# Nanobody replacements against a DUF1488 protein

The target, a DUF1488 domain-containing protein from an unclassified Nitratireductor: MMVLDFPNKARSYDRNRRCVRFLGYDGLFEVSFFVQANALVSTENGINEGELLQVFDGARGTVYDAARKVYARGRQAAYLVTAKDF

The starting binder, a nanobody: QVQLVETGGGLVQAGGSLRLSCAASGRPVSTLHIAWFRQAPGTEREFVALINTKGNTNYADSVKGRFVISRDNDKNMAYLQMNSLKSEDTAIYYCGADTKGRYLFSPFESHYDYWGQGTQVTVSS

In silico complex, binder last:
Amino acid sequence: MMVLDFPNKARSYDRNRRCVRFLGYDGLFEVSFFVQANALVSTENGINEGELLQVFDGARGTVYDAARKVYARGRQAAYLVTAKDF
Amino acid sequence: QVQLVETGGGLVQAGGSLRLSCAASGRPVSTLHIAWFRQAPGTEREFVALINTKGNTNYADSVKGRFVISRDNDKNMAYLQMNSLKSEDTAIYYCGADTKGRYLFSPFESHYDYWGQGTQVTVSS
């Protein structure tokens, strides 16, 4: 049984995409994920990137559960988690 | 202006269950991010669980799978169902509300602007 796991806690804010980038692993394969900022905040106006990353860190369990659902939909080069995936 | 009142605390044996209630007034509970925090003596308030205005939830790792947060919009109530209780769950439990709503999954105490007075939960072995 393949298990998507998130042992690498690295994450960063991608301003152009308006997403937090994070990494998952399917066995040895690194999988790129993005979660939209608007899935974590109600408005992007005046967003503090550092505070958003701290909120992401506190919500990792919930974000990772959503990421697993998105991953199960099919193979992609990178995966986007949106508000609808929660 | 929001007021929150916690009820349902008490003494319970390890392995037991307890349901906490948070009665909100002043605003519909559906317009608030509601969270439970807890505080044991000599520690800071620790995030337990939240339910946001969209009905999505977030849990601290230490309670995930054992605790369930929910709300009843008709009664203007939020609930924390606590199962498989451990001695480490002993604390004063506080209900908090975030009326500004900027962050949908925030586990940070400073993001919640109204608080109840707390209800004591004691888990004996």
């Amino acid at each position: 049984m393949m298990v998507l796991d998130f042992p690498n806690k690295a994450r960063s804010y991608d301003r152009n995409r308006r997403c937090v980038r994070f990494l998952g692993y399917d066995g040895l394969f690194e999988v790129s994920f993005f979660v939209q900022a608007n899935a974590l905040v109600s408005t992007e106006n005046g967003i503090n990137e550092g505070e958003l990353l701290q909120v992401f860190d506190g919500a990792r369990g919930t974000v990772y559960d959503a990421a697993r659902k998105v991953y199960a939909r099919g193979r992609q080069a990178a995966y986007l988690v949106t508000a609808k995936d929660f | 202006q929001v007021q929150l009142v916690e009820t349902g605390g008490g003494l319970v044996q390890a392995g037991g269950s307890l349901r906490l209630s948070c009665a909100a007034s002043g605003r519909p509970v559906s317009t608030l991010h509601i969270a439970w925090f807890r505080q044991a003596p000599g520690t800071e308030r620790e995030f337990v669980a939240l339910i946001n205005t969209k009905g999505n939830t977030n849990y601290a790792d230490s309670v995930k799978g054992r605790f369930v947060i929910s709300r009843d919009n008709d009664k203007n109530m939020a609930y924390l169902q606590m199962n498989s209780l451990k001695s480490e769950d002993t604390a004063i439990y506080y209900c908090g509300a975030d009326t500004k709503g900027r962050y949908l999954f925030s586990p940070f105490e400073s993001h919640y602007d109204y608080w109840g007075q707390g209800t004591q939960v004691t888990v004996s072995s």

The site spans the target's helical residues from N38 to L40 and from E51 to D65, along with loop residues V41, S42 and F86. The binder meets it mainly through CDR2 and CDR3. Numbering is sequential along each chain.

No binder here has been made or tested, and all structures and outcomes are predictions. Each round alters the incumbent, the best binder so far.

## CDR3 and the target's loop and helices

Problem 1. What follows from Y to T at position 59 (CDR2) with R to K at position 102 (CDR3)?

Solution. Predicted affinity increases, and the pair enters the incumbent. T59 grazes target T62, whereas Y59 had no lasting contact. K102 keeps the backbone hydrogen bonds to target S42 but drops arginine's bonds to target N45 and G46. These contacts do not explain the gain, and neither replacement can be credited alone.

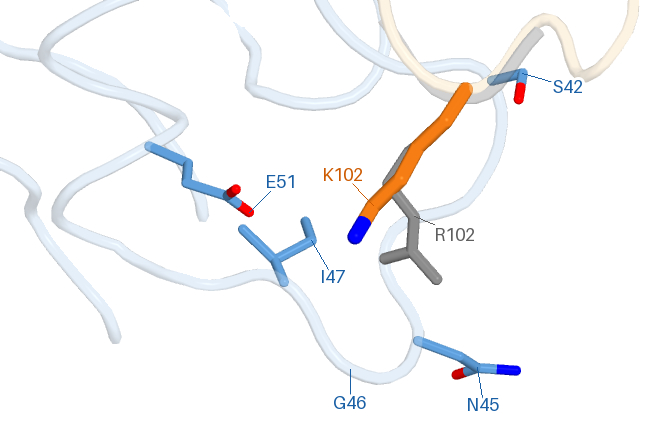
R to K at position 102 near target S42, N45 and G46, with the old side chain gray, the new one orange and the target blue. Dashes in these pictures mark polar contacts in a single prediction; the text goes by what most predictions agree on, which may be fewer bonds.

Problem 2. How does L to N at position 104, in CDR3, fare?

Solution. It is expected to reduce affinity and is discarded. N104 still pairs backbones with target L40 and adds hydrogen bonds to target A39 and S42, but loses leucine's packing against V41 and S42. Nonpolar coverage may matter more here than added polar bonds.

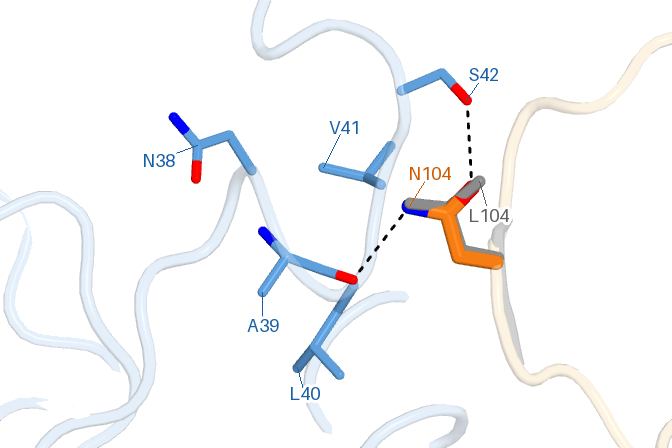
L to N at position 104, beside target A39 through S42.

Problem 3. What does F to L at position 108, in CDR3, do?

Solution. The replacement is expected to enhance affinity and is kept. F108 lay against target Q54 and V55, while L108 touches only Q54. Binder S106 now reaches target V55, Y103 reaches target L52, and K102 bonds to the backbone of target G46. The smaller side chain may let the loop settle closer.

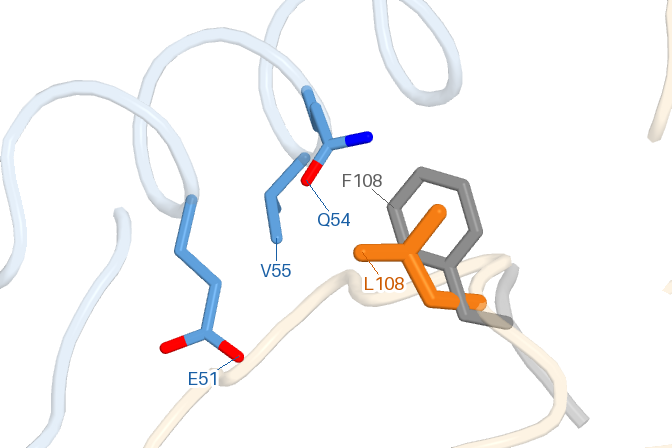
F to L at position 108, near target Q54 and V55.

Problem 4. What about P to Q at position 107, in CDR3?

Solution. Predicted affinity decreases sharply, so proline stays. Q107 hydrogen-bonds to target G58 but gives up proline's contact with V55, and binder N58 loses its hold on target G58 and A59. The compact, rigid proline probably shapes the loop to fit this helix.

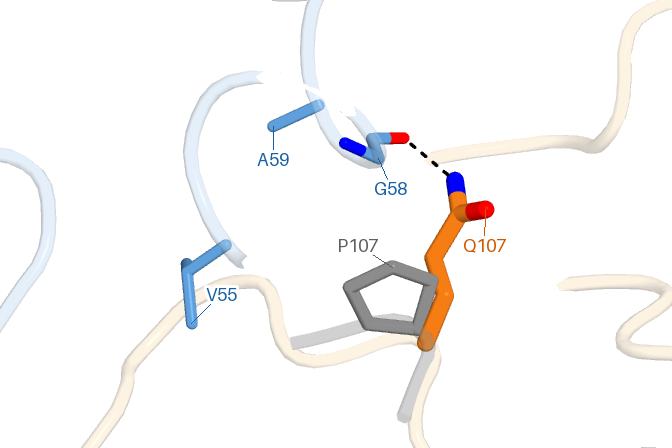
P to Q at position 107, near target V55, G58 and A59.

## CDR2 and CDR3 across the site

Problem 5. What is the effect of K to E at position 54, in CDR2?

Solution. The variant is less likely to bind, by the model, and is dropped. Neither residue touches the target consistently, so contacts offer no explanation. The charge reversal may act at a distance.

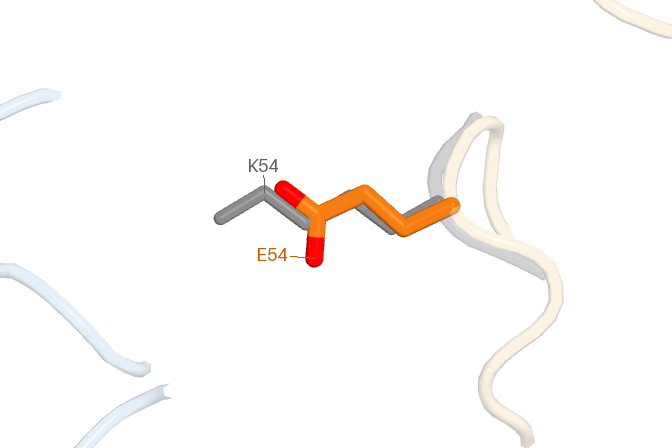
K to E at position 54, with no target residue close enough to draw.

Problem 6. How does T to L at position 57 (CDR2) fare with F to L at position 105 (CDR3)?

Solution. The pair is expected to reduce affinity greatly, and the incumbent stands. L57 only brushes target T62, losing the backbone hydrogen bond that T57 made. L105 keeps target F86 but trades T62 for A59. Both replacements loosen the hold on T62, so either could be responsible.

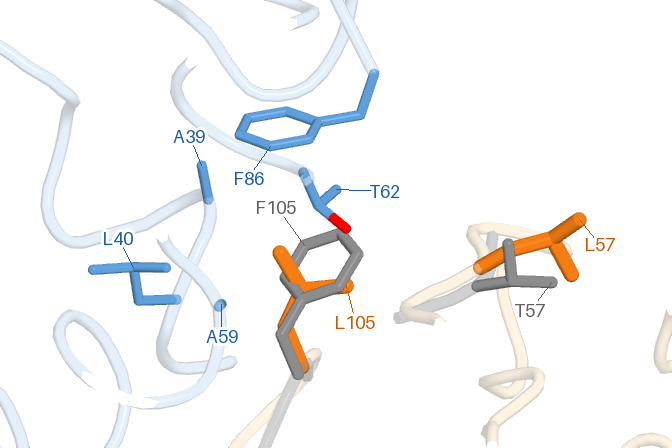
T to L at position 57 and F to L at position 105, near target A59, T62 and F86.

Problem 7. What happens when K to E at position 54 accompanies L to K at position 104?

Solution. Predicted affinity is essentially unchanged, and the incumbent remains. E54 stays clear of the target. K104 preserves leucine's contacts with target L40 and V41 and bonds to the backbone of N38, while binder K102 releases target G46. Since E54 alone is unfavorable, lysine may compensate, its long carbon chain standing in for leucine.

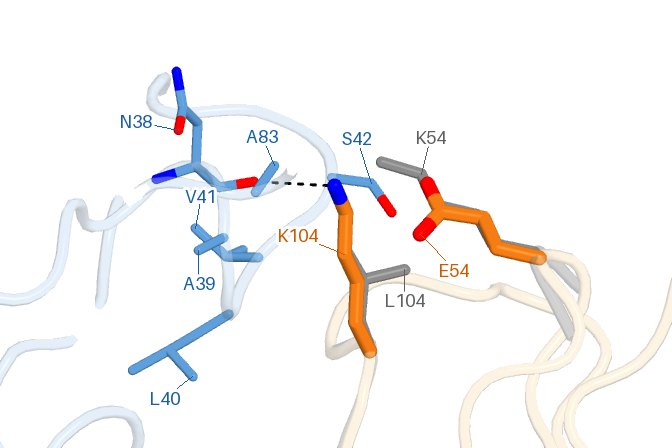
L to K at position 104 with K to E at position 54, showing target N38, L40 and V41.

Problem 8. What comes of T to K at position 59 with F to I at position 105?

Solution. This binder is far less likely to bind, by the model, and is set aside. It has no reliable predicted placement, so new contacts cannot be read. The pair removes the ring resting on target T62 and F86 and the threonine grazing T62, and their effects cannot be separated.

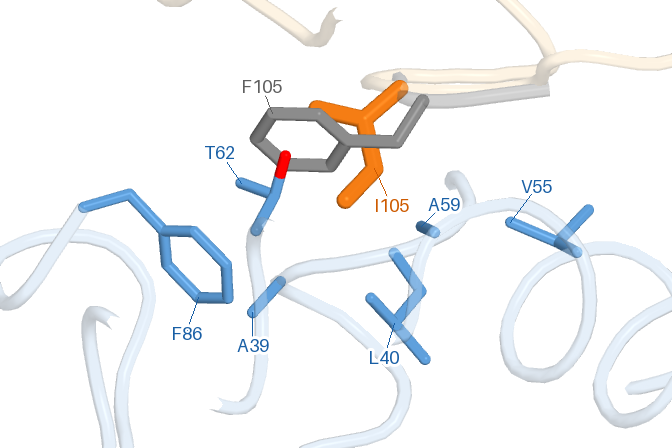
F to I at position 105, with target L40, T62 and F86.

Problem 9. Within CDR3, what do K to Y at position 102 and Y to G at position 103 do?

Solution. Predicted affinity decreases steeply, and neither is kept. Y102 retains only the backbone pairing with target S42. Y103 covered target V41, E51, L52 and V55 and hydrogen-bonded to E51, whereas glycine just skims L40 and V41. The salt bridge from binder framework K64 to target D65 also goes. Losing the ring at 103 is a plausible cause, though not isolated here.

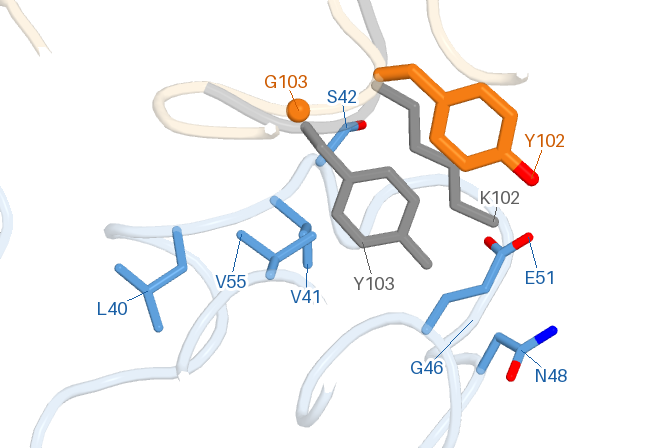
K to Y at position 102 and Y to G at position 103, near target V41, S42, E51 and V55.

Problem 10. Within CDR2, what about K to E at position 54 with N to G at position 56?

Solution. A large decrease in affinity is predicted, so the incumbent holds. E54 again makes no lasting contact, glycine lacks the side chain that N56 laid against target F86, and binder L104 slips off target V41. The drop exceeds that for E54 alone, suggesting that N56 contributes.

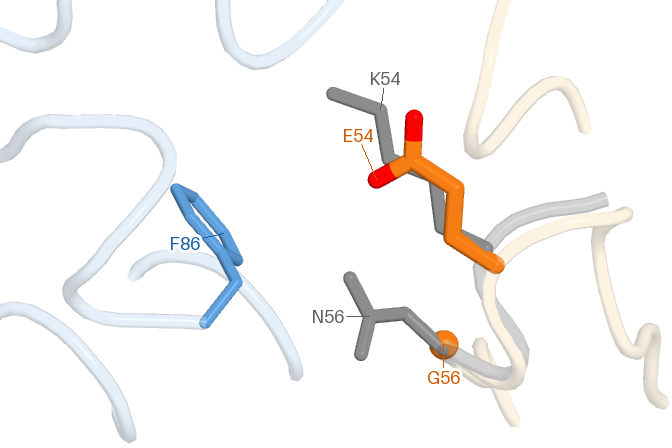
N to G at position 56 with K to E at position 54, showing target F86.

Problem 11. How do S to T at position 106 and P to F at position 107 fare in CDR3?

Solution. They are expected to reduce affinity severely and are discarded. S106 and P107 sat against target V55, with proline also on G58, but the variant cannot be placed with confidence. Added bulk or lost rigidity may spoil this close fit.

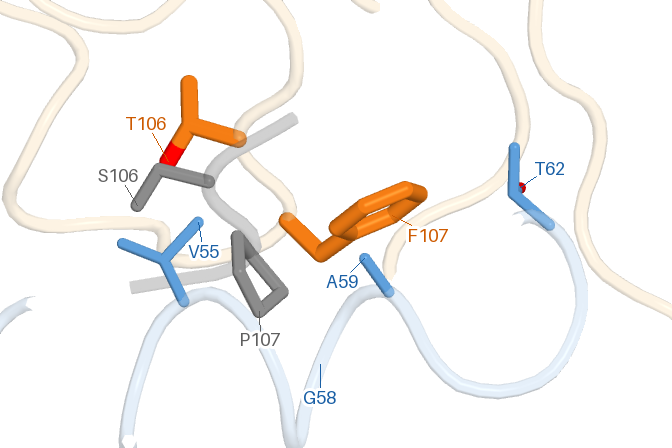
S to T at position 106 and P to F at position 107, near target V55 and G58.

Problem 12. What does F to V at position 105 do by itself?

Solution. The binder becomes much less likely to bind, by the model, so F105 stays. No dependable complex emerges. Valine is hydrophobic but presumably too short to span target T62 and F86 as the ring does. This round isolates the importance of position 105.

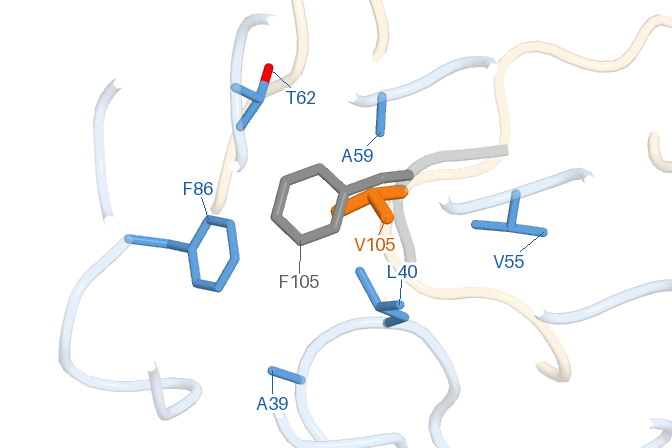
F to V at position 105, near target T62 and F86.

Problem 13. What follows from N to L at position 58, in CDR2?

Solution. Predicted affinity decreases markedly, and asparagine is retained. Leucine still touches target A59, but cannot make the amide's hydrogen bonds to target T62 and the G58 backbone. Binder S106 and P107 also leave target V55. This spot appears to need a polar group.

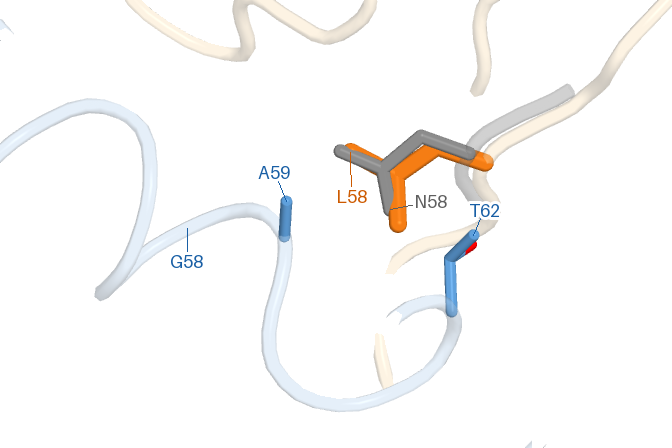
N to L at position 58, beside target G58, A59 and T62.

## CDR3 around target V41 and V55

Problem 14. What is the effect of L to Y at position 104?

Solution. Predicted affinity increases, and this binder becomes the incumbent. Y104 keeps the backbone pairing with target L40 and extends leucine's packing from L40 and V41 to S42. Binder K102 exchanges its bond to target G46 for contact with V41, and P107 leaves target V55. The broad ring probably covers this loop better.

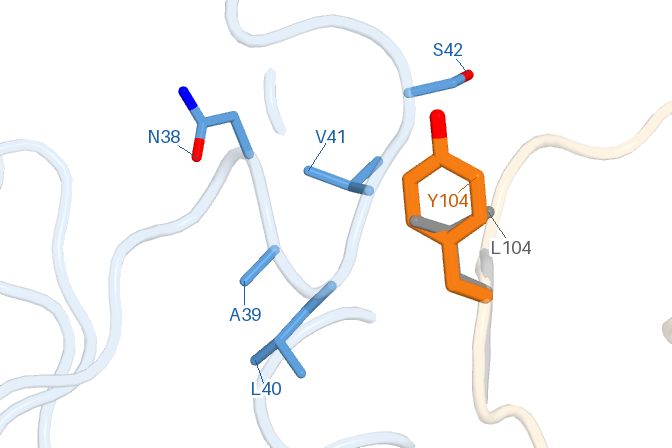
L to Y at position 104, against target L40, V41 and S42.

Problem 15. How does Y to F at position 103 fare with Y to K at position 104?

Solution. The pair is expected to reduce affinity substantially and is dropped. F103 keeps tyrosine's packing but lacks the hydroxyl that bonds to target E51. K104 bonds to target N38 but uncovers V41 and S42, and binder N56 loses target F86. Either replacement could account for the decline.

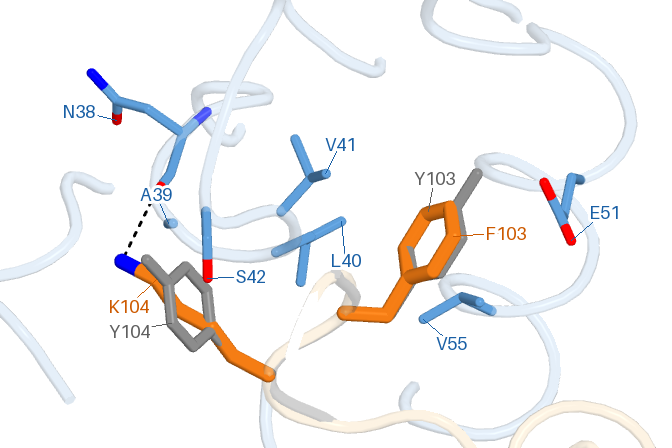
Y to F at position 103 and Y to K at position 104, near target N38, V41 and E51.

Problem 16. What about L to W at position 108?

Solution. By the model, this variant is far less likely to bind, so leucine remains. W108 adds a hydrogen bond to target Q54 and contact with G58. Binder K102 gains a salt bridge to target E51 but loses V41 and part of its bonding to S42, while binder N58 leaves target A59. As with phenylalanine, bulk here seems to displace the rest of the loop.

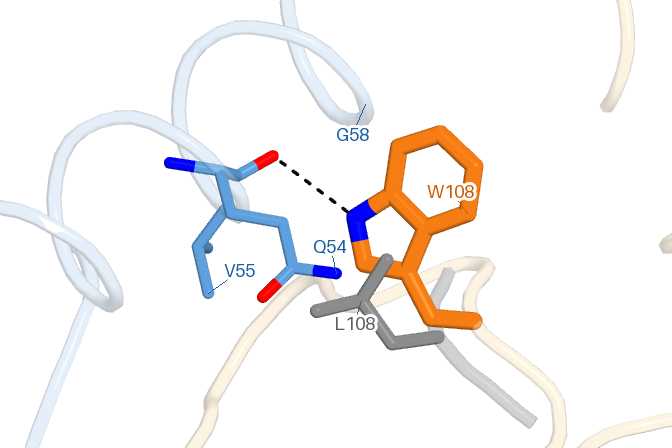
L to W at position 108, near target Q54, V55 and G58.

Problem 17. What does Y to V at position 103 do?

Solution. Predicted affinity decreases sharply, and tyrosine stays. Valine reaches only target V55, forfeiting V41, L52 and E51, hydrogen bond included. Binder N58, K102 and S106 lose packing too, suggesting that the tyrosine supports much of the interface.

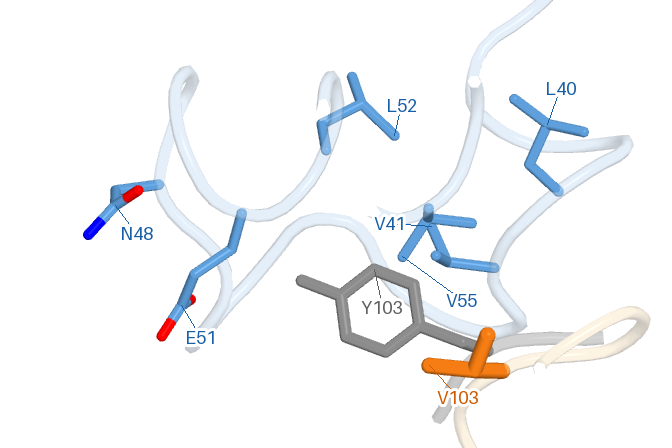
Y to V at position 103, near target V41, E51, L52 and V55.

## The patch around target F86

Problem 18. What comes of N to R at position 56 with F to A at position 105?

Solution. Together they are expected to reduce affinity greatly, and the incumbent is unchanged. Both original residues touched target F86, with F105 also on L40 and T62, and the variant's placement is too uncertain to interpret. Round 12 suggests that losing the ring could suffice, leaving arginine's effect unknown.

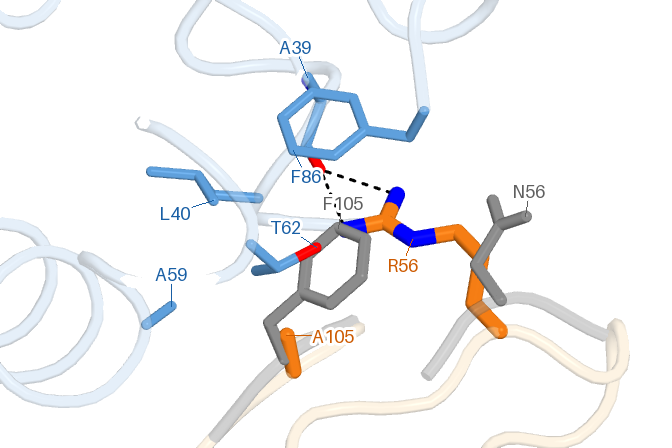
N to R at position 56 and F to A at position 105, near target L40, T62 and F86.

## What this target wants

The best binder, from round 14, is: QVQLVETGGGLVQAGGSLRLSCAASGRPVSTLHIAWFRQAPGTEREFVALINTKGNTNTADSVKGRFVISRDNDKNMAYLQMNSLKSEDTAIYYCGADTKGKYYFSPLESHYDYWGQGTQVTVSS

It carries T59, K102, Y104 and L108. Its predicted affinity is much higher than the starting binder's, and its interface is modelled with confidence.

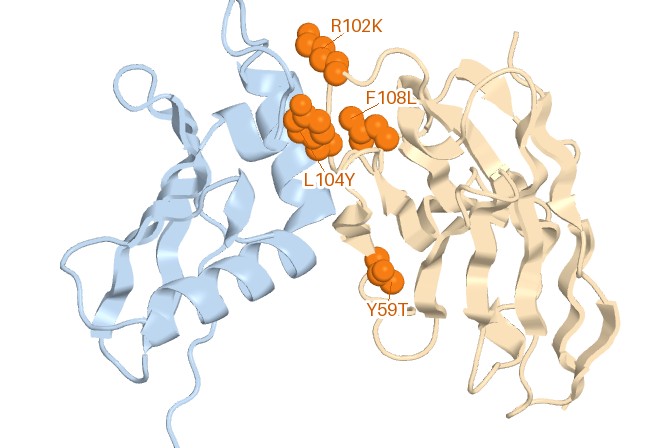
The final complex, with the target pale blue, the binder pale orange and the changed side chains as orange spheres.

The predictions favor an aromatic CDR3 core: Y103 over target V41, E51, L52 and V55, Y104 along target L40 to S42, and F105 across target L40, T62 and F86. Binder positions 102 and 104 pair backbones with the target loop. Against the helix, the model prefers compact, rigid P107 and medium-sized L108.

In CDR2, the predictions favor a hydrogen-bonding side chain at 58 and support keeping N56 against target F86 and T57 beside target T62. They argue against smaller aliphatic residues at 103 or 105, large rings at 108 and glutamate at 54. An added hydrogen bond does not improve predicted binding in the variants where it costs existing packing.